Mutating an antibody Fv against an acyl carrier protein

The surface this antibody covers is largely helical: a stretch of leucines and acidic side chains near the target's N-terminus, a hydrophobic patch partly built from loops, and a neighboring helix that offers a tyrosine and an arginine. The target is an acyl carrier protein from Pedobacter steynii. All structures and changes in binding here come from computer prediction, with nothing measured in the lab.

The target sequence: MKKLTETDLMVLDSILEACPTEKVERYLAPGASLADDLGLSRHEINLIGFTVEQELQYRGFPALTDEQILSWEKVQDIIDAVVGITAANSK

The starting Fv: VH: EVQLVESGGGLVQPGRSLRLSCTTSGFNIRLYRMSWFRQAPGKGLEWVGFILVAFGEVTAEYAAFVKGRFTISRDDSRSIAYLQMTSLKPEDTAVYYCSRTRFSRFRSTYWGQGTLVTVSS VL: DILMTQTPLSLSVTPGQPASISCKSSQSVLSSDGINKLYWYLQKPGQSPQLLIYEASNRASGVPERFSGSGSGTDFTLKIRRVEAEDVGVYYCMQAFTTSWTFGQGTKVEIK

This is the structural model for those sequences.
């Protein structure tokens, strides 16, 4: 079982800050479907993307692309996108 | 309004046990890292430990000087965090504070008013 | 554990004058995500601690502009541009880089 990383915690905070719904609070897991398990609309997923972009900007990393945000289906996809950015741009 | 209120402190003999409660309101305890700190009379601040639950996993960490003697837990339905203290020693005498923060970033923290624990014969 | 060393341990300041408090960590508290996990707290007499500065240099909500934090890695400074009577109390730095959070010894600030 994988230990929680700083990226995991940052993504968790971003999702909860953007969309603190009952389904998100109850079913949030890396394998959870954003639409089916968490009940998130396209608008809500975009809000999560915006929140994650703000956290990345604060840390001095590049923003997400629209294509990345549009491609997200599961919580793990968000984690993977952030990992890709922070690993490629390690300071 | 965010509130945290510690209770359960008092005078206790060395070797005994005591459970402190942190009753919260104005937020969902499941969304936060809940921490305990302490301050011996006239001394500085010390971190005791924290608990968080993320992705179905409980993470709890403790300062070395309380490890194995103290346990942090929570009851989400009642919005209460607990500090279970066992094998109490005179050096555990302190005001105990609970506090909440987000998981990743601590842009703000809220602290209770504290509850005094006195461990003495 | 990361040792946090504050200097000075006590300051006596004339109102309106600046104050500066140093905090040094035994190892870097700069996280791989670019954030210094360094925090400043003020405990006024008879009160619970309150957050002043988070992540080395950001003022917490409601904290006056006369407070500023700076530094990175192992060396950090809290400055009060013009000390006021309400600023008396004990100032602590804290690191949250490891899961075992630690505080400096505290710096008592008094008005002379």
């Amino acid at each position: 079982m994988k230990k929680l990383t700083e990226t995991d915690l940052m993504v968790l905070d971003s999702i909860l800050e953007a969309c603190p719904t009952e389904k998100v609070e109850r079913y949030l897991a890396p394998g959870a479907s954003l639409a089916d398990d968490l009940g998130l609309s396209r608008h809500e997923i975009n809000l999560i993307g915006f929140t994650v972009e703000q956290e990345l900007q604060y840390r001095g990393f590049p923003a997400l692309t629209d294509e990345q945000i549009l491609s997200w289906e599961k919580v793990q996809d968000i984690i993977d996108a952030v990992v890709g950015i922070t690993a490629a741009n390690s300071k | 309004e965010v509130q945290l209120v510690e209770s359960g402190g008092g005078l206790v003999q060395p070797g005994r046990s005591l459970r402190l409660s942190c009753t919260t309101s104005g937020f969902n305890i499941r969304l936060y890292r809940m921490s305990w700190f302490r301050q011996a009379p006239g001394k500085g601040l010390e971190w005791v430990g924290f608990i968080l639950v993320a992705f179905g996993e409980v993470t709890a960490e403790y300062a070395a000087f309380v490890k194995g003697r103290f346990t942090i837990s929570r009851d989400d339905s009642r919005s209460i965090a607990y500090l279970q203290m066992t094998s109490l020693k005179p050096e555990d005498t302190a005001v105990y504070y609970c506090s909440r923060t987000r998981f990743s970033r601590f842009r703000s923290t809220y602290w209770g008013q504290g509850t005094l624990v006195t461990v003495s014969s | 554990d990361i040792l946090m060393t504050q200097t000075p341990l006590s300051l006596s300041v004339t109102p309106g004058q600046p104050a500066s408090i140093s905090c040094k960590s035994s190892q870097s508290v700069l996280s791989s995500d670019g954030i210094n996990k360094l925090y400043w707290y003020l405990q006024k007499p008879g009160q619970s601690p309150q957050l002043l500065i988070y992540e080395a240099s950001n003022r917490a909500s409601g904290v006056p502009e006369r407070f500023s934090g700076s530094g990175s890695g192992t060396d950090f400074t809290l400055k009060i541009r013009r000390v006021e009577a309400e600023d008396v109390g004990v100032y602590y730095c804290m690191q949250a880089f490891t899961t075992s959070w630690t505080f400096g010894q505290g710096t008592k600030v008094e008005i002379k």

Residues are numbered sequentially along each chain, not by an antibody convention. At the start, heavy Phe55 in CDR-H2 lies against the hydrophobic patch, including the target's Leu4, Leu12, Leu28 and Val75. CDR-H1 reaches the target's Glu25, CDR-H3 crosses its Leu9 and Asp13, and the light chain meets its Tyr58 and Arg59. We compare each candidate with the reference, the best design so far, from which it is made.

1. Heavy Phe106Arg, in CDR-H3, is predicted to impair binding. The phenylalanine has no consistent contact with the target, yet with arginine the complex can no longer be modelled with confidence. Contacts do not explain this; perhaps the ring helps the loop hold its shape.

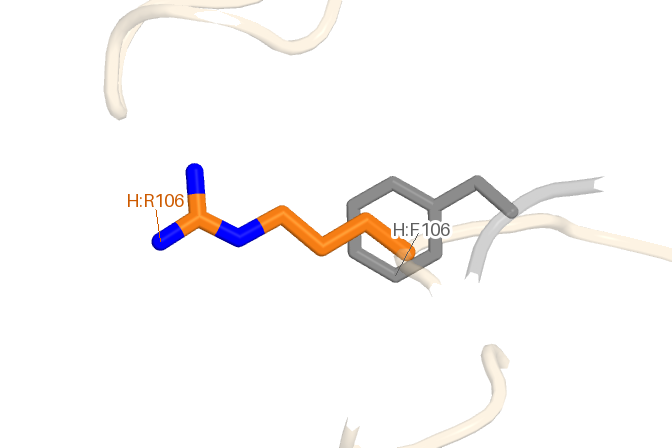
Heavy Phe106Arg has no target residue near enough to draw; in all close-ups, the old side chain is gray, the new one orange and the target's residues blue. Each close-up shows one of several predicted models, with close polar atoms joined by dashes; some don't hold up in repeat predictions, and the text doesn't count them.

2. Heavy Phe103Lys in CDR-H3, combined with light Glu55Leu in CDR-L2, is predicted to bind far more weakly. In the reference, heavy Phe103 rests on the target's Leu9, Leu12 and Asp13, while light Glu55 hydrogen-bonds to the target's Tyr58. A charge beside leucines could be costly, as could losing that bond, but no reliable pose emerges and we cannot separate the effects.

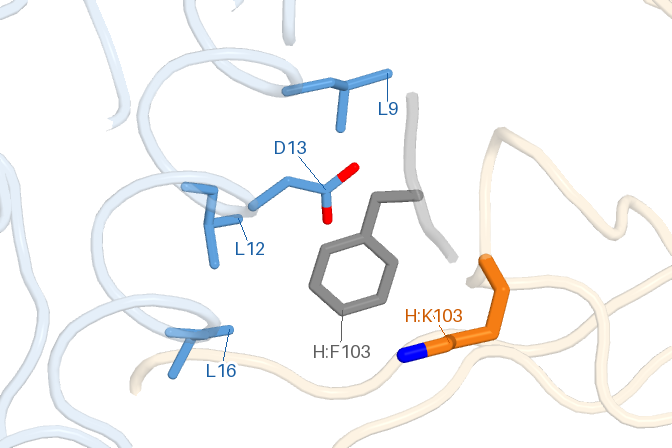
Heavy Phe103Lys, laid onto the reference pose, is shown with the target's Leu9, Leu12, Asp13 and Leu16.

3. Pairing heavy Ser104Phe, in CDR-H3, with light Glu55Leu is computed to be strongly unfavorable. The serine sits against the target's Leu9 and hydrogen-bonds to its Arg59 and, through the backbone, its Asp13. The candidate's placement is again uncertain. A ring may be too bulky here, although the light mutation, shared with the previous candidate, could also be responsible.

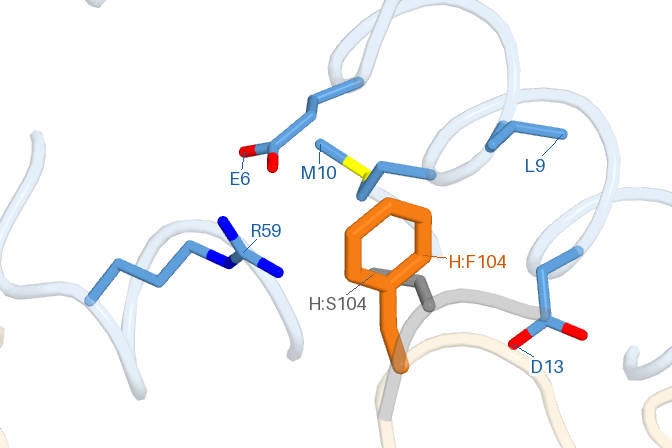
Heavy Ser104Phe is shown among the target's Glu6, Leu9, Met10, Asp13 and Arg59.

4. Heavy Arg102Lys, in CDR-H3, is predicted to improve binding. Both side chains lie against the target's Asp13, so a positive charge stays near an acid, and light Asn58 now also leans on the target's Tyr58. The slimmer lysine may let the loops settle better, though the contacts change little. This candidate becomes the reference.

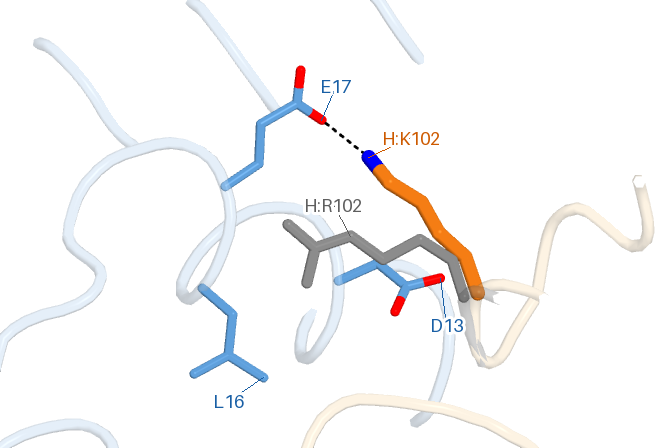
Heavy Arg102Lys is shown beside the target's Asp13, Leu16 and Glu17.

5. With heavy Ser104Thr and light Asp33Gly, in CDR-L1, the Fv is predicted to bind more weakly. Threonine keeps the backbone bond to the target's Asp13 and adds a hydrogen bond there, but gives up serine's bond to the target's Arg59. Glycine, meanwhile, only grazes that arginine, where aspartate makes a salt bridge. Loosening the hold on Arg59 is a plausible cost, to which either mutation may contribute.

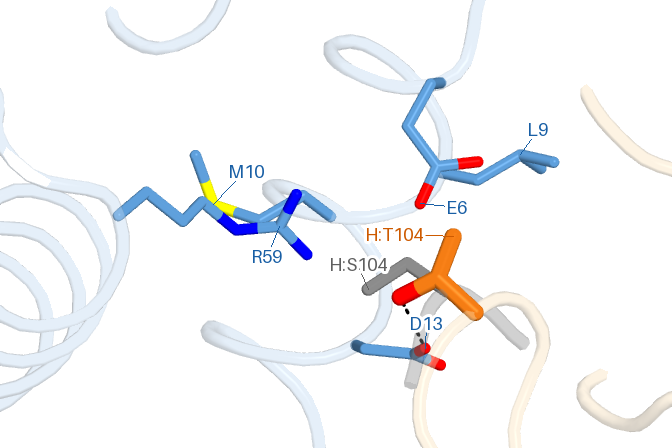
Heavy Ser104Thr is shown with the target's Glu6, Leu9, Met10, Asp13 and Arg59.

6. Light Gly34Gln, in CDR-L1, leaves predicted binding about the same. Glycine makes no lasting contact, and glutamine merely brushes the target's Arg59. Small gains and losses elsewhere appear to cancel, and we keep the reference.

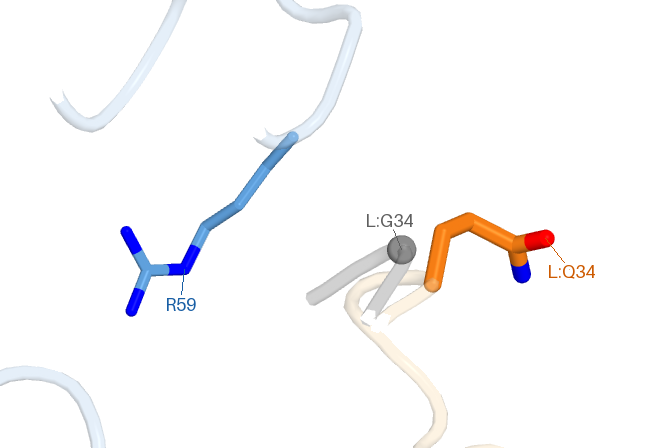
Light Gly34Gln is shown near the target's Arg59.

7. Heavy Ser104Lys, on its own, is predicted to impair binding severely. Serine fits against the target's Leu9 and Met10 while bonding to its Asp13 and Arg59; with lysine, no dependable arrangement of the complex is found. A positive charge might seem to suit Asp13, but the long side chain probably lacks room and may be repelled by Arg59.

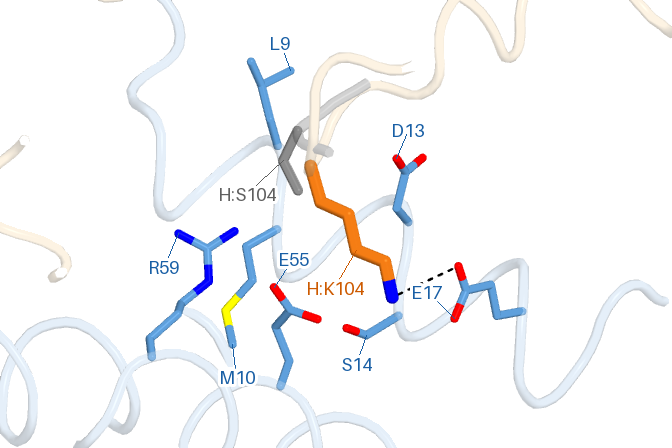
Heavy Ser104Lys is shown with target residues including Leu9, Met10, Asp13 and Arg59.

8. Heavy Leu31Phe in CDR-H1, together with heavy Glu57Gln in CDR-H2, is computed to be favorable. Phenylalanine keeps leucine's contacts with the target's Leu16 and Glu25 and extends to its Pro20. Glutamine stays against the target's Leu4 and adds a hydrogen bond to the backbone of its Lys2; an amide can donate such a bond, which a carboxylate cannot. Either could account for the gain, and both go into the new reference.

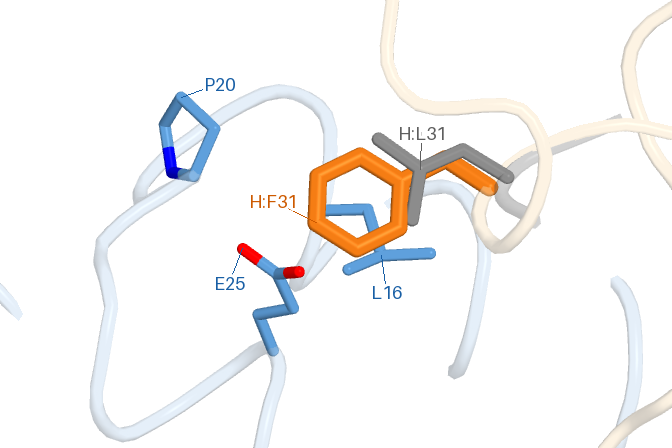
Heavy Leu31Phe is shown against the target's Leu16, Pro20 and Glu25.

9. The candidate with heavy Arg105Asn, in CDR-H3, is predicted to bind more tightly. The arginine forms a salt bridge with the target's Glu55 and lies on its Tyr58, but also sits close to its positively charged Arg59. Asparagine gives all this up and scarcely reaches the target's Asp13. Heavy Arg107 takes over the salt bridge, while heavy Phe103 and Ala54 gain contact with the target's Leu16 and Leu4, respectively. Removing a bulky, crowded charge seems to let other residues seat better. This is now the reference.

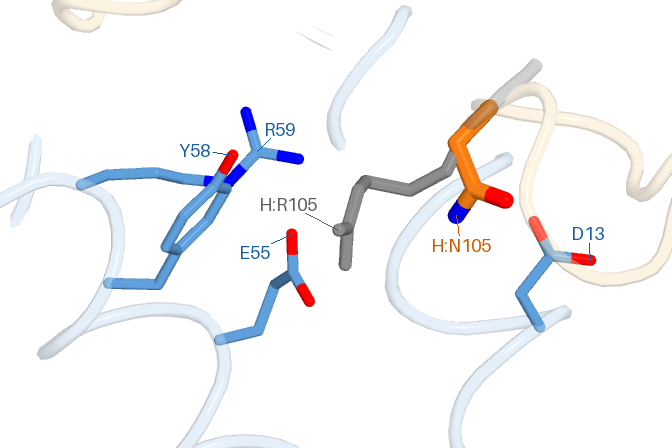
Heavy Arg105Asn is shown with the target's Asp13, Glu55, Tyr58 and Arg59.

10. Light Trp101Leu, in CDR-L3, is computed to be neutral. Neither side chain engages the target consistently, which fits the result. The salt bridge from heavy Arg30 to the target's Glu25 disappears without evident cost, and the reference stands.

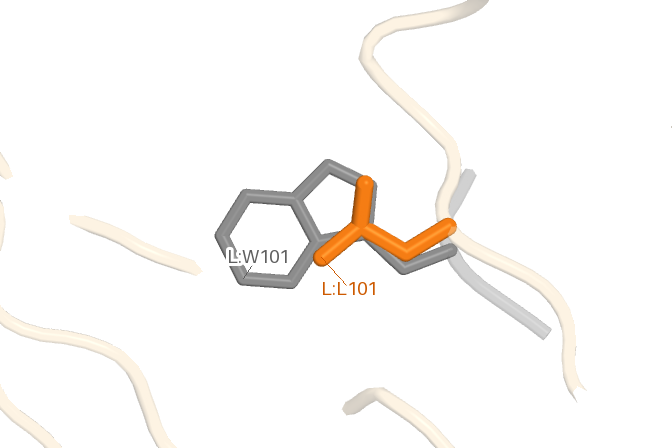
Light Trp101Leu is shown with no target residue close enough to draw.

11. Heavy Gln57Phe plus light Glu55Val is predicted to impair binding. Phenylalanine covers the target's Met1, Lys2 and Leu4 but cannot make glutamine's bond to the Lys2 backbone. Valine touches the target's Tyr58 but cannot accept a hydrogen bond as glutamate does. Both mutations trade a polar bond for nonpolar contact, apparently a poor exchange in at least one place.

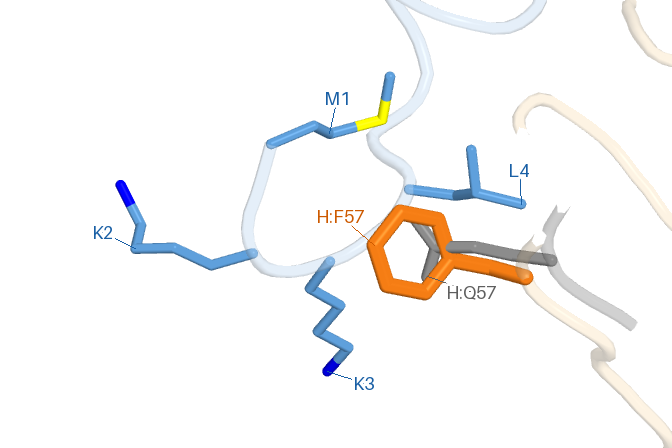
Heavy Gln57Phe is shown along the target's Met1, Lys2, Lys3 and Leu4.

12. Heavy Phe31His makes little difference to predicted binding. Phenylalanine spans the target's Leu16, Thr21 and Glu25, whereas histidine retains only Leu16. That leucine, which every side chain tried here touches, may be the contact that matters. We stay with phenylalanine.

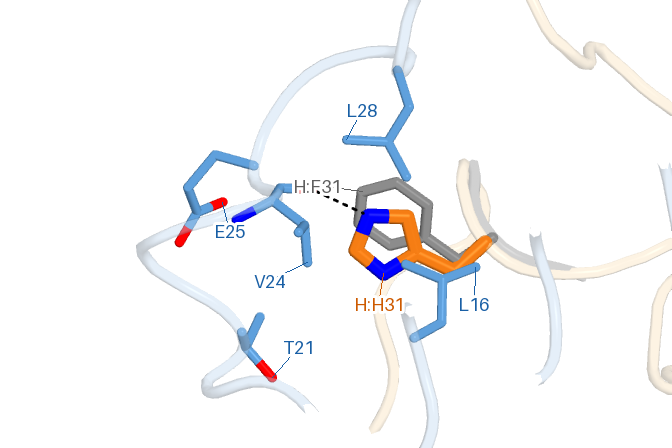
Heavy Phe31His is shown with the target's Leu16, Thr21, Val24, Glu25 and Leu28.

13. Heavy Ser104Leu is computed to be unfavorable. Leucine keeps the backbone bond to the target's Asp13 and the contacts with its Leu9 and Met10, and even reaches its Glu6. But the hydroxyl's bond to Asp13, which serine makes in this reference, is gone, and heavy Phe103 loses its packing against that aspartate. The site appears to suit a side chain that is both small and polar.

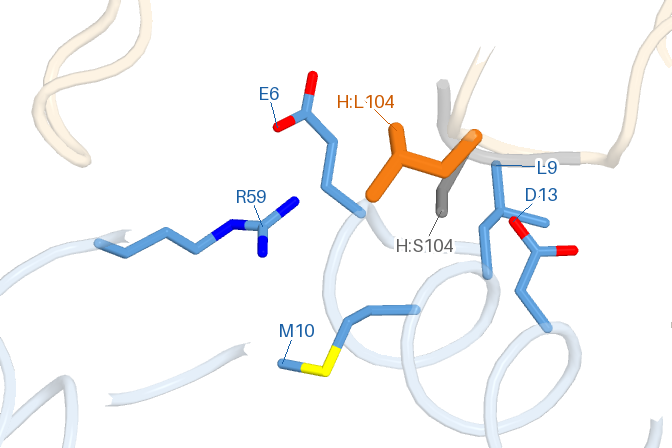
Heavy Ser104Leu is shown among the target's Glu6, Leu9, Met10, Asp13 and Arg59.

14. Heavy Asn28Thr in CDR-H1, with light Phe97Ile in CDR-L3, is predicted to bind about as well as the reference. Threonine drops asparagine's hydrogen bond to the target's Glu25, and light position 97 has no regular contact before or after. The lost bond is probably worth little, and neither mutation is carried forward.

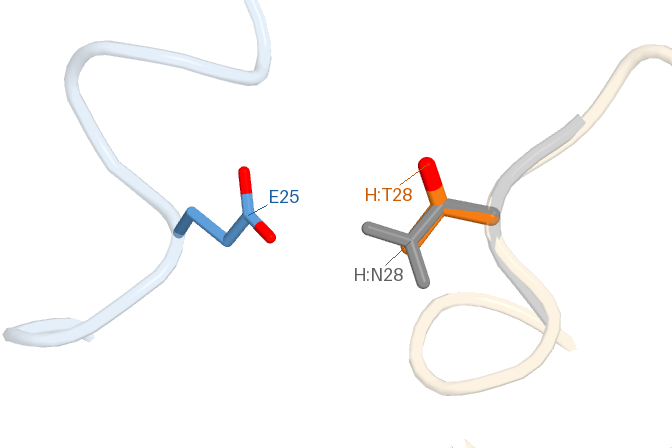
Heavy Asn28Thr is shown near the target's Glu25.

15. With light Asp33Ile, the Fv is predicted to bind more weakly. Aspartate pairs with the target's Arg59 and touches its Phe61; isoleucine lies against the target's Glu6 and Thr86 instead. This mutation comes alone, so it supports what the glycine candidate suggested: the salt bridge to Arg59 is likely worth keeping.

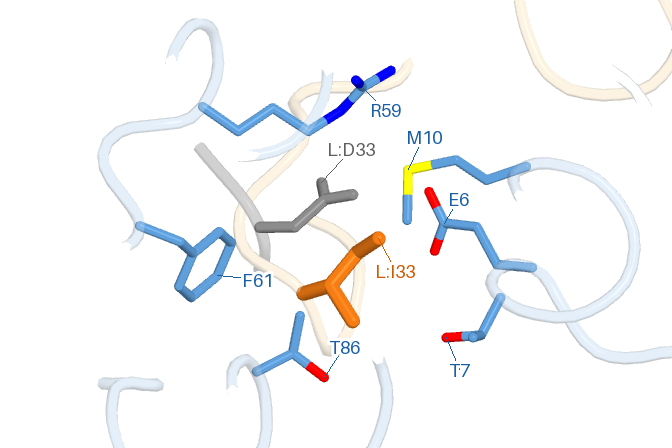
Light Asp33Ile is shown with target residues including Glu6, Arg59, Phe61 and Thr86.

16. Heavy Phe103Asn leaves predicted binding essentially unchanged. Of the target's leucines that the ring touches, Leu9, Leu12 and Leu16, asparagine keeps only Leu12. It preserves the backbone bond to the target's Asp13, however, and adds a hydrogen bond to the same residue, which may offset the lost packing. The reference keeps phenylalanine.

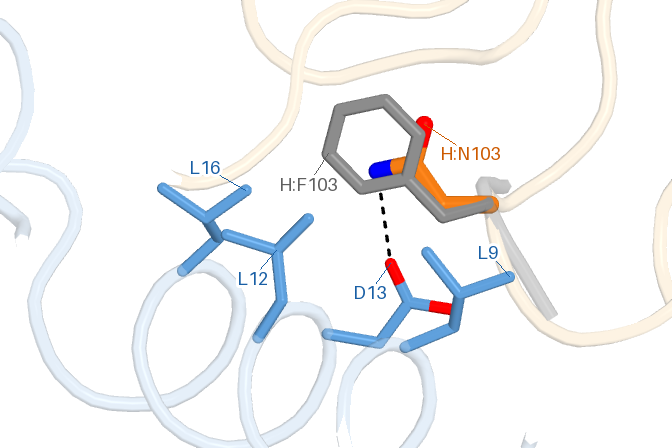
Heavy Phe103Asn is shown with the target's Leu9, Leu12, Asp13 and Leu16.

17. Heavy Arg30Asn, in CDR-H1, is computed to be neither favorable nor unfavorable. A salt bridge to the target's Glu25 becomes a hydrogen bond to it, suggesting that a neutral polar partner is enough here. The reference is unchanged.

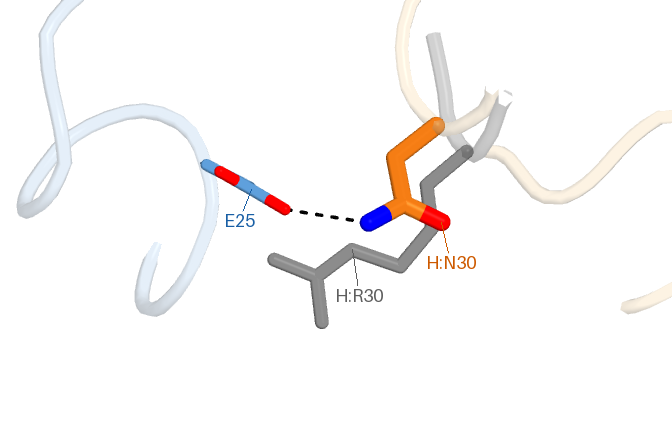
Heavy Arg30Asn is shown beside the target's Glu25.

The best design overall is candidate 9, carrying heavy Leu31Phe, Glu57Gln, Arg102Lys and Arg105Asn with the original light chain. Its interface is modelled with confidence, and it is predicted to bind far more tightly than the starting Fv.

Its sequence: VH: EVQLVESGGGLVQPGRSLRLSCTTSGFNIRFYRMSWFRQAPGKGLEWVGFILVAFGQVTAEYAAFVKGRFTISRDDSRSIAYLQMTSLKPEDTAVYYCSRTKFSNFRSTYWGQGTLVTVSS VL: DILMTQTPLSLSVTPGQPASISCKSSQSVLSSDGINKLYWYLQKPGQSPQLLIYEASNRASGVPERFSGSGSGTDFTLKIRRVEAEDVGVYYCMQAFTTSWTFGQGTKVEIK

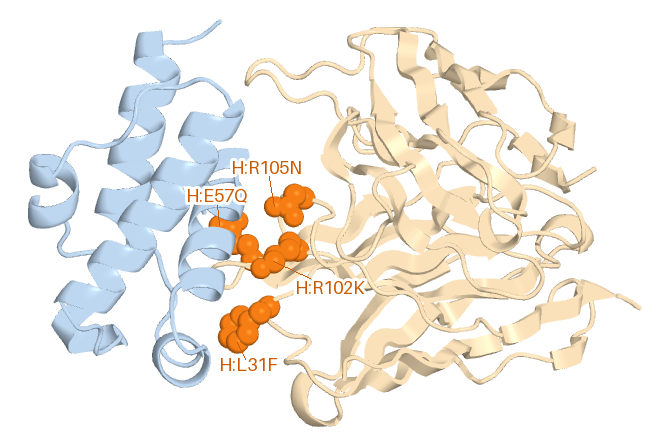
The whole final complex is shown with the target pale blue, the binder pale orange and the side chains that differ from the start as orange spheres.

So what does this target want? The predictions favor a CDR-H3 fitted closely to its Leu9 and Asp13: lysine over arginine at heavy 102, phenylalanine or asparagine at 103, a small serine at 104 and asparagine over arginine at 105, with the backbone at 103 and 104 bonding to Asp13. Heavy Phe55 covers the target's hydrophobic patch, although no mutation tests its importance. The light chain appears to need an acid at position 33 for the target's Arg59.

With less certainty, because the evidence comes from paired mutations, the predictions favor glutamine at heavy 57 for the target's Lys2 backbone and glutamate at light 55 for its Tyr58. Phenylalanine and histidine at heavy 31 serve about equally against the target's Leu16, and the contacts with its Glu25 are forgiving.

What they disfavor is bulk or positive charge at heavy 104, arginine at heavy 106 even though that position makes no steady contact, and giving up the salt bridge to the target's Arg59 for nonpolar packing.